The target is a DUF2442 domain-containing protein, possibly just one domain of it: MRKILSCEFNMDTACVELRLDDGTLLSIDCTAVENEVANSMYQRSELDWLIYNDPLAYAELVLNGEPQKYLKEVTNYKHLNN

The starting binder is a nanobody: DVQLVESGGGLVQPGGSLRLSCAASGFISSLKAMGWFRQAPGKEREFIGAITISGIIKYYAISERGRFTISRDNSKNTLYLQMNSLRPEDTAVYYCAAIREIKDSGFVESDVDYWGQGTLVTVSS

Co-folded model of the target and the binder:
């Protein structure tokens, strides 16, 4: 399994960039992700928060998670404990 | 099945630029990614970069960072490789590749499902 050595948001390209331990640079187009998965201003704001505050969590969500499901849970139905 | 046809190869001087194209046709809906490999004389075929069909995620070999840019035109099902600041060691046959599944092992030759015929790039004065 490839490990993430670094993860940064590049403001000039609007991409989250990952460096992997196998010598790969991975680039995620943040604008394209938002256009693909976000259905409301609240969902876009959640993704923007992750991009600026926790780009690694953003990258893991996009690459390994279900971002539409996550966004629905945190913006529409996630009220029980927080 | 998927057919891949490369074009744009040729002779270029050191420091020059070249743009390769790869037109994809056939059962494109089965693909997850397209990419570029190259093989210089006497060397193993090496990965250059790949892009998901959606265009959202790009992968580059670190050694090629900054000089080569991969992109894709979804409307034409065409993959591009923009090569800048070319050097004689970039002389190789460049292959278009198509992949149905992106695996945890990364991008290795044995995981490629479809290959193009290759296009020769020669960097020489």
């Amino acid at each position: 399994m490839r490990k993430i050595l670094s993860c940064e948001f590049n403001m000039d390209t609007a991409c989250v960039e990952l460096r992997l331990d196998d010598g790969t640079l991975l680039s995620i187009d943040c604008t394209a992700v938002e256009n693909e998965v976000a259905n409301s201003m609240y969902q876009r704001s959640e993704l923007d928060w992750l991009i600026y505050n926790d780009p690694l969590a953003y990258a893991e969500l996009v690459l390994n998670g279900e971002p539409q499901k996550y966004l629905k849970e945190v913006t529409n139905y996630k009220h029980l404990n927080n | 099945d998927v057919q891949l046809v490369e074009s744009g190869g040729g002779l270029v001087q050191p420091g020059g630029s070249l743009r390769l194209s790869c037109a994809a046709s056939g059962f494109i809906s089965s693909l997850k990614a397209m990419g570029w490999f190259r093989q210089a004389p006497g060397k193993e075929r090496e990965f250059i970069g790949a892009i998901t069909i959606s265009g959202i995620i790009k992968y580059y070999a670190i050694s090629e960072r900054g000089r080569f840019t991969i992109s894709r035109d979804n409307s034409k099902n065409t993959l591009y490789l923009q090569m800048n600041s070319l050097r004689p060691e970039d002389t190789a046959v460049y292959y278009c590749a198509a992949i149905r599944e992106i695996k945890d092992s990364g991008f290795v030759e044995s995981d490629v499902d479809y290959w193009g015929q290759g296009t020769l790039v020669t960097v020489s004065s």

Numbering runs sequentially along each chain and follows no antibody scheme. The site centres on an exposed target strand: binder Ile56, Lys58, Tyr60 and Ile62, in CDR2 and the adjoining framework, form backbone hydrogen bonds with target Asp29, Ser27, Leu25 and Gly23, respectively. Nearby target helices present Ala32 and Glu36 to binder Ile56, and Leu63 to binder Ile57. All structures and binding effects here come from calculation, not experiment.

What happens when p.Tyr59Glu puts an acid in CDR2?

Prediction: Modelled binding is about the same. Glutamate keeps the tyrosine's contacts with target Thr24 and Leu26 and adds a salt bridge to target Arg2. Binder Ile57 and Ile62 lose some packing, which may offset that gain. The start remains the working design.

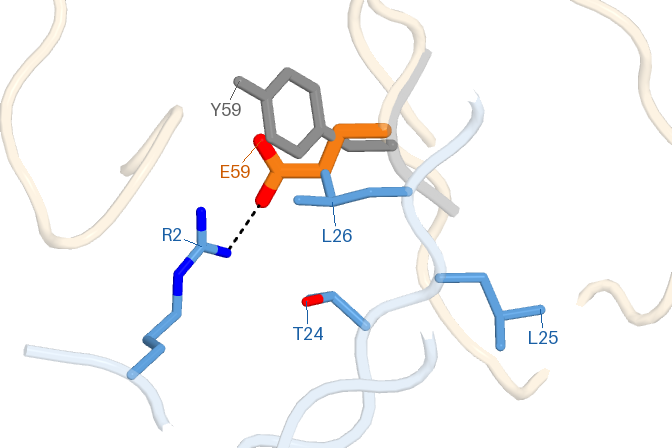
The p.Tyr59Glu site, with the old side chain gray, the new one orange, and target Arg2, Thr24, Leu25 and Leu26 blue. Here and below, any dashes link polar atoms that lie close in one sampled model; only those that persist from model to model count as bonds in the text.

Does the extra methyl group of p.Ser105Thr in CDR3 matter?

Prediction: The expected effect is neutral, and serine stays. Serine has no stable contact with the target here, and threonine only grazes target Arg2.

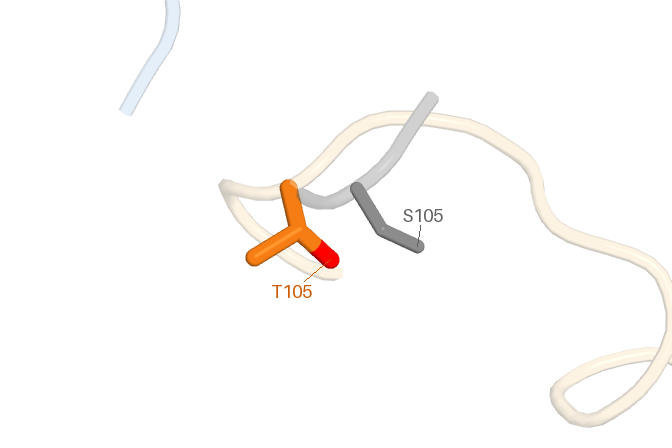
The p.Ser105Thr site, with no target residue near enough to draw.

How does the CDR2 pair p.Ile56Glu + p.Lys58Met fare?

Prediction: The modelled interaction gets weaker. Both original residues bond to the target strand, but the mutant cannot be placed reliably. An acid beside target Glu36 might be repelled, although neither mutation is tested alone.

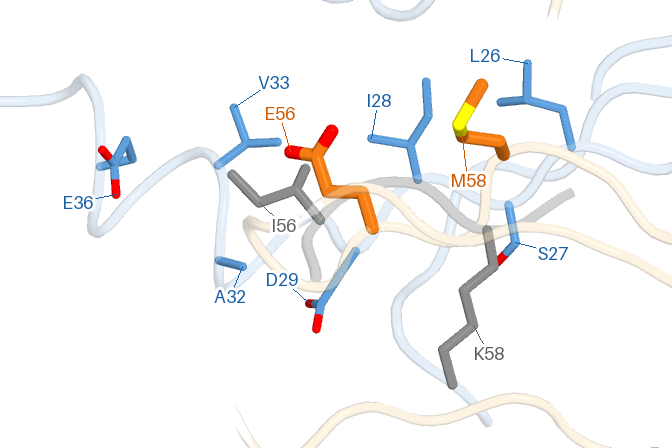
The p.Ile56Glu + p.Lys58Met mutant laid onto the earlier pose, beside target Ser27, Asp29, Ala32 and Glu36.

What about p.Lys32Gln + p.Thr52Ser, in CDR1 and CDR2?

Prediction: The pair is expected to hurt. Neither original residue touches the target consistently, and the mutant's pose is uncertain, so contacts do not explain this result.

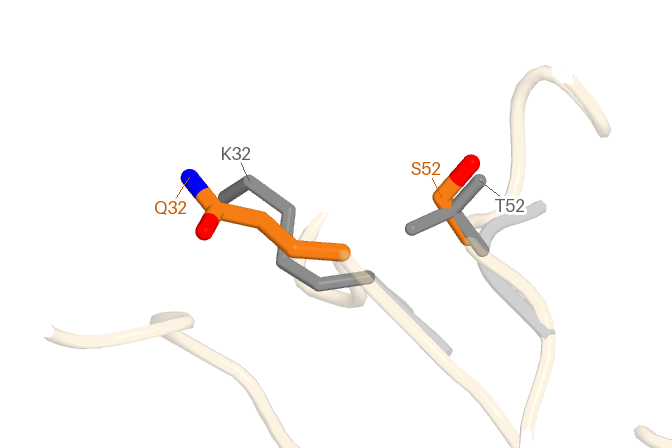
The p.Lys32Gln + p.Thr52Ser sites, with no target residue in drawing range.

What follows from shortening a CDR2 side chain with p.Ile56Val?

Prediction: Predicted affinity is lower. Isoleucine rests against target Ala32 and Glu36. Valine, one carbon smaller, may reach that helix less well, though there is no dependable pose to confirm it.

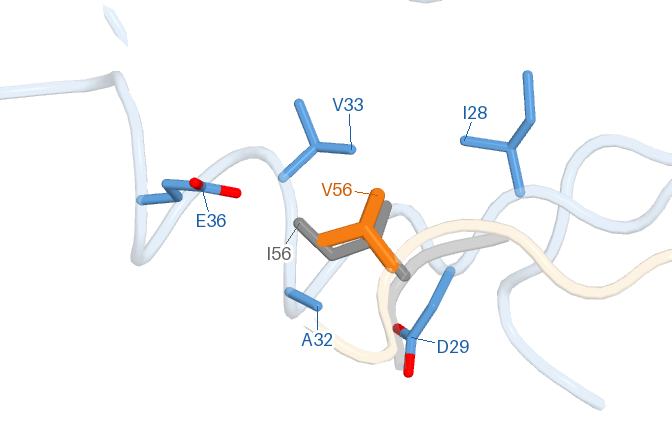
The p.Ile56Val site with target Asp29, Ala32, Val33 and Glu36.

And if p.Lys103Glu reverses a charge in CDR3?

Prediction: The predicted effect is negative. Lysine only brushes target Arg2, and an acid might seem a better neighbour for arginine. The mutant has no trustworthy bound model, however, leaving the cause open.

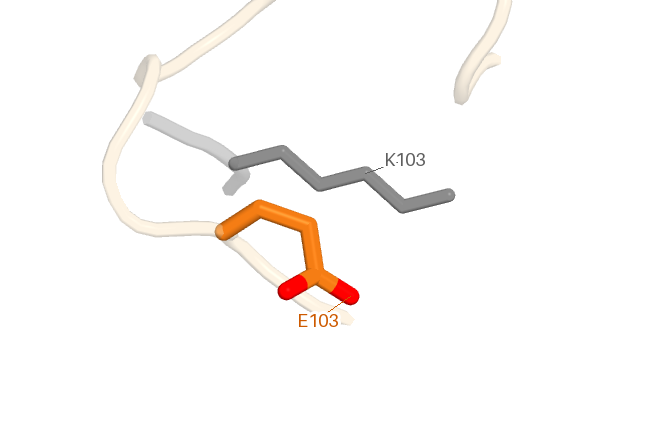
The p.Lys103Glu mutant laid onto the earlier pose, with no target residue close enough to show.

Where does p.Lys58Thr, in CDR2, lead?

Prediction: The modelled interaction gets stronger, and this mutant becomes the working design. Both residues make the same backbone pairing with target Ser27, so no new contact accounts for the gain. Threonine branches at its beta carbon and favors extended backbones, which may steady the pairing.

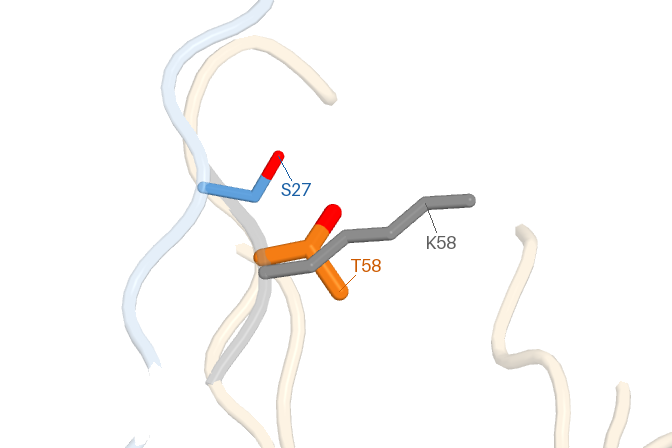
The p.Lys58Thr site opposite target Ser27.

With Thr58 in place, what does p.Gly106Trp do in CDR3?

Prediction: It is expected to hurt. Glycine scarcely reaches target Arg2, whereas tryptophan lies against target Arg2, Leu20 and Leu26. Binder Ser105 also gains contacts with target Leu63, but binder Asp104 loses its backbone hydrogen bond to target Arg2. Rearranging the loop may cost more than the added packing returns.

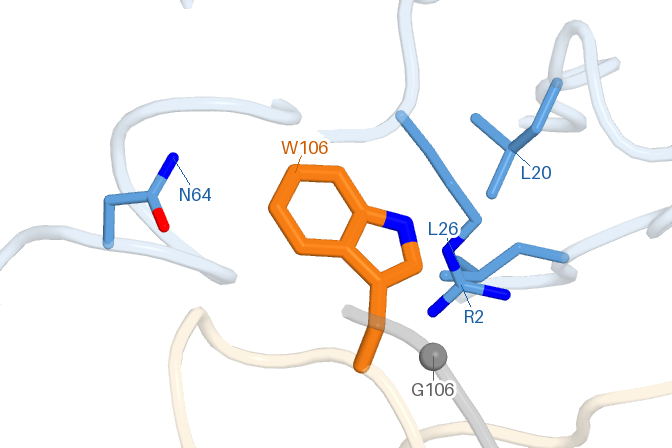
The p.Gly106Trp site, old binder laid onto the new pose, with target Arg2, Leu20, Leu26 and Asn64.

How do CDR2 and CDR3 respond to p.Ile57His + p.Ser105Gln?

Prediction: Predicted affinity is much lower. Ile57 sits against target Leu26 and Leu63, while Ser105 only skims target Arg2 and Asp22. Putting polar histidine among leucines is a plausible cause, but the mutations come together and the new pose is unresolved.

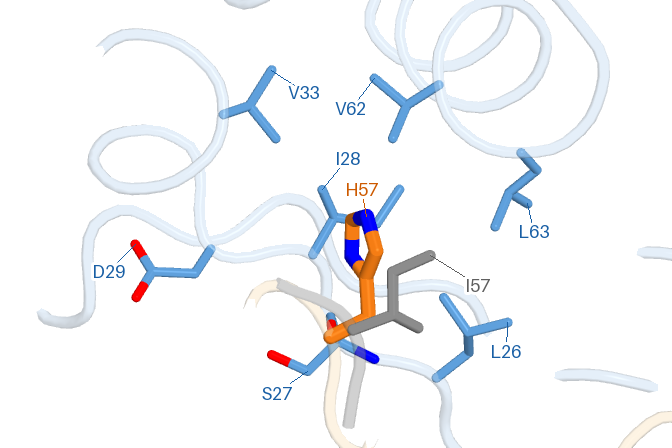
The p.Ile57His site, mutant laid onto the earlier pose, with target Leu26, Val62 and Leu63.

What should we expect from p.Tyr59Leu + p.Asp104Tyr, in the same two loops?

Prediction: The modelled interaction weakens. The pair replaces the ring lying on target Thr24 and Leu26 and the residue whose backbone bonds to target Arg2. Without a reliable pose or separate mutants, the loss cannot be assigned to either.

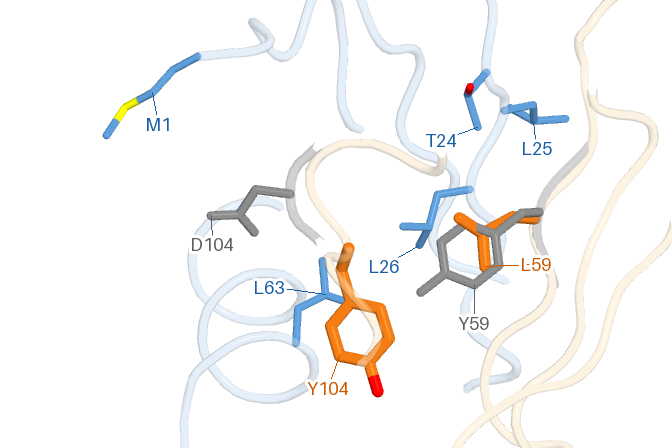
The p.Tyr59Leu + p.Asp104Tyr sites with target Met1, Thr24, Leu26 and Leu63.

What if both loops gain bulk through p.Ile57Trp + p.Gly106Gln?

Prediction: The predicted effect is strongly negative. Tryptophan may crowd target Leu26 and Leu63, where isoleucine fits, and glutamine may restrict the loop near target Arg2. Both ideas are tentative, since the mutant's placement is unclear.

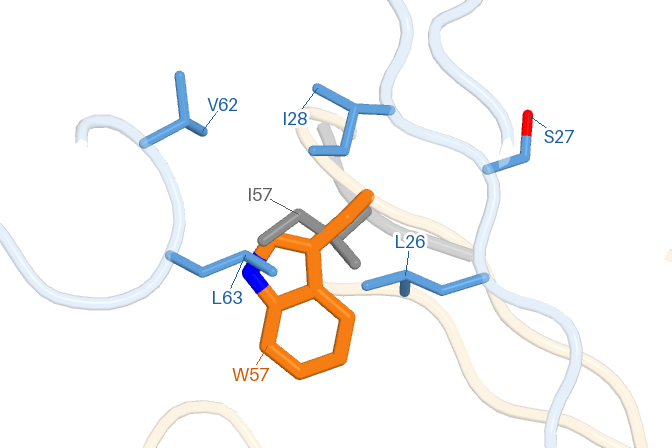
The p.Ile57Trp site with target Leu26, Ile28, Val62 and Leu63.

How does the same ring behave one position earlier, as p.Ile56Trp?

Prediction: Predicted affinity is higher, and Trp56 joins Thr58 in the working design. Tryptophan keeps the backbone bond to target Asp29 and the packing against target Ala32, Val33 and Glu36. It also reaches target Val37 and Pro67 and hydrogen-bonds to Glu36, although binder Ile57 loses touch with target Leu63. This helical surface seems to reward broad coverage, consistent with the valine result.

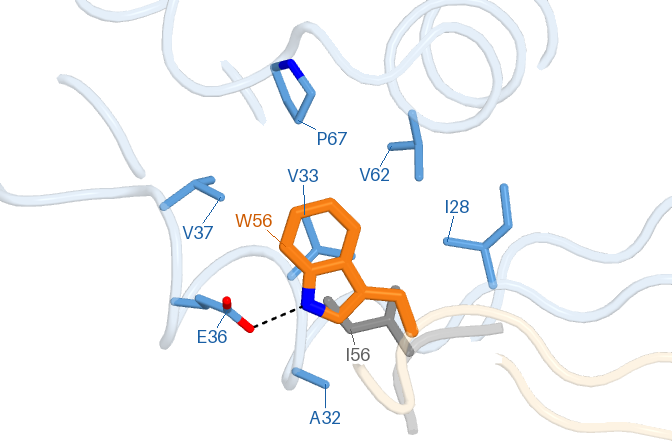
The p.Ile56Trp site with target Ala32, Val33, Glu36, Val37 and Pro67.

What comes of p.Ser54Thr + p.Asp104Met, in CDR2 and CDR3?

Prediction: The pair is expected to help, and both mutations enter the working design. Binder residue 54 grazes target Glu36 before and after. Asp104 only brushes target Met1 and Arg2 in this background, whereas methionine settles among target Ile4, Leu18, Ala59, Glu60 and Leu63. Binder Ile57 regains target Leu63, binder Ser105 leans on target Arg2, and the backbone of binder Gly106 bonds to target Asp22. Filling a largely hydrophobic patch is a likely explanation, though no mutant isolates methionine's share.

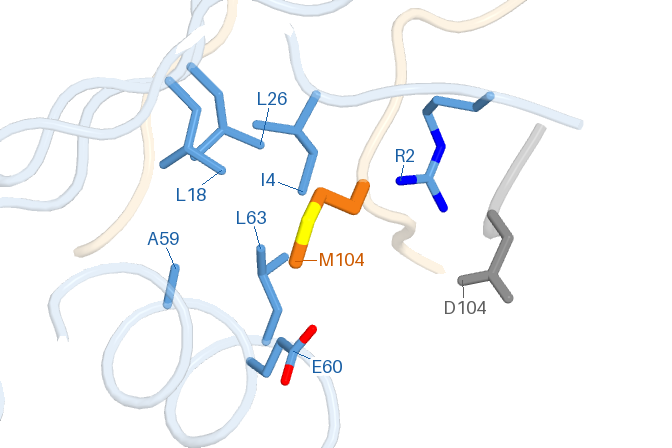
The p.Asp104Met site, old binder laid onto the new pose, with target Ile4, Leu18, Ala59, Glu60 and Leu63.

Does removing a methyl group from CDR2 with p.Thr58Ser matter?

Prediction: The modelled interaction gets much weaker. The backbone pairing with target Ser27 survives, but binder Gly106 loses its bonds to target Asp22 and Thr24, and binder Ser105 trades packing against target Arg2 for a backbone hydrogen bond. Serine, like lysine, lacks beta branching, supporting the inference that threonine holds this strand in shape.

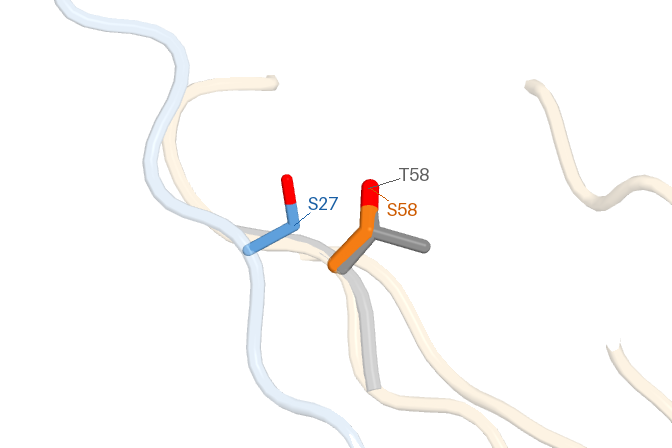
The p.Thr58Ser site opposite target Ser27.

What does a positive charge in CDR2, from p.Tyr59Arg, bring?

Prediction: It is expected to hurt badly. Arginine keeps the packing against target Thr24 and Leu26, adding a hydrogen bond to Thr24 and a salt bridge to target Asp22. Yet it also sits close to the positive target Arg2. Other contacts shift both ways, with binder Met104 losing target Leu18 and binder Gly106 losing its bond to Asp22. Repulsion and competition for Asp22 may outweigh the gains, which fits the earlier tolerance of glutamate.

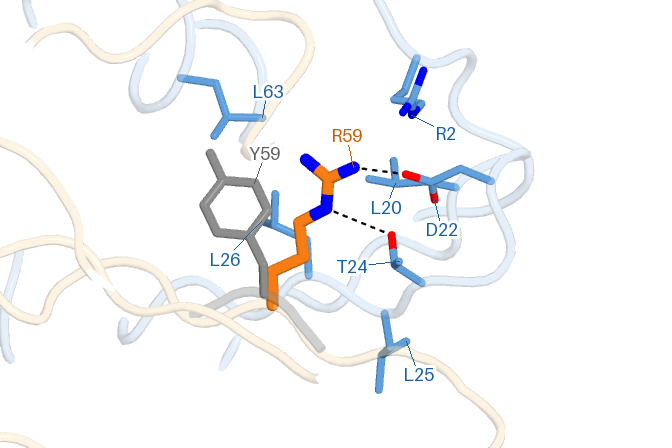
The p.Tyr59Arg site with target Arg2, Asp22, Thr24 and Leu26.

How does CDR3 take p.Met104Pro + p.Gly106Leu?

Prediction: Predicted affinity drops. Proline makes a backbone hydrogen bond to target Arg2 but leaves methionine's hydrophobic patch vacant. Leucine gives up glycine's bonds to target Asp22 and Thr24 for glancing contact with target Arg2 and Leu20, and binder Ser105 loses its packing. Either mutation could contribute.

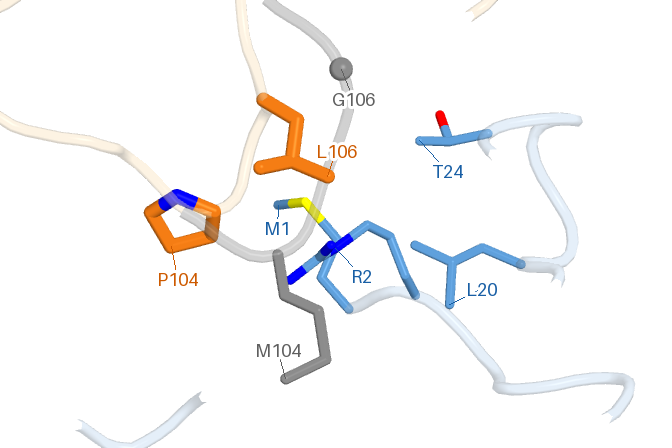
The p.Met104Pro + p.Gly106Leu sites, old binder laid onto the new pose, with target Met1, Arg2, Leu20 and Thr24.

The best design of the series carries p.Ser54Thr + p.Ile56Trp + p.Lys58Thr + p.Asp104Met, with a confidently modelled interface and far better predicted binding than the start: DVQLVESGGGLVQPGGSLRLSCAASGFISSLKAMGWFRQAPGKEREFIGAITITGWITYYAISERGRFTISRDNSKNTLYLQMNSLRPEDTAVYYCAAIREIKMSGFVESDVDYWGQGTLVTVSS

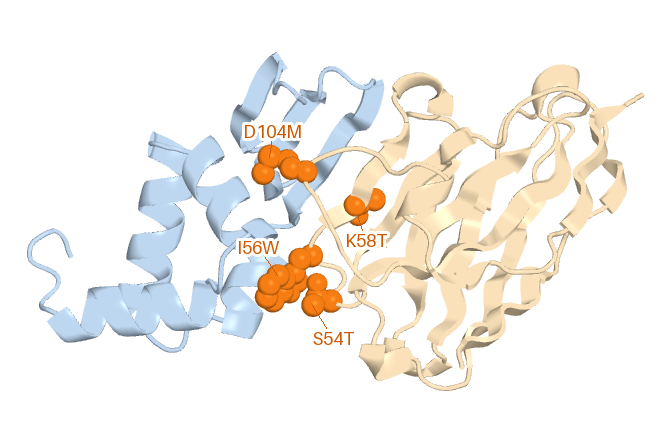
The final complex, target pale blue and binder pale orange, with side chains that differ from the start as orange spheres.

What, then, does this target want? The predictions favor a binder that pairs with its exposed strand through the backbones of residues 56, 58, 60 and 62, with beta-branched threonine at 58. They favor a large aromatic at 56 to cover the neighbouring helices, isoleucine retained at 57 against target Leu26, Val62 and Leu63, and tyrosine at 59, where glutamate also appears tolerated. In CDR3, the preferred arrangement has flexible, nonpolar Met104, seen only alongside Thr54, in the patch around target Ile4 and Leu18, with Gly106 offering its backbone to target Asp22 and Thr24.

The predictions argue against valine at binder position 56, serine at 58, arginine at 59, glutamate at 103 and bulk at 106. Histidine and tryptophan at 57 are also suspect, though each appears only in a double mutant. Extra contacts alone are a poor guide to predicted affinity, especially when they displace existing backbone bonds or bring like charges together.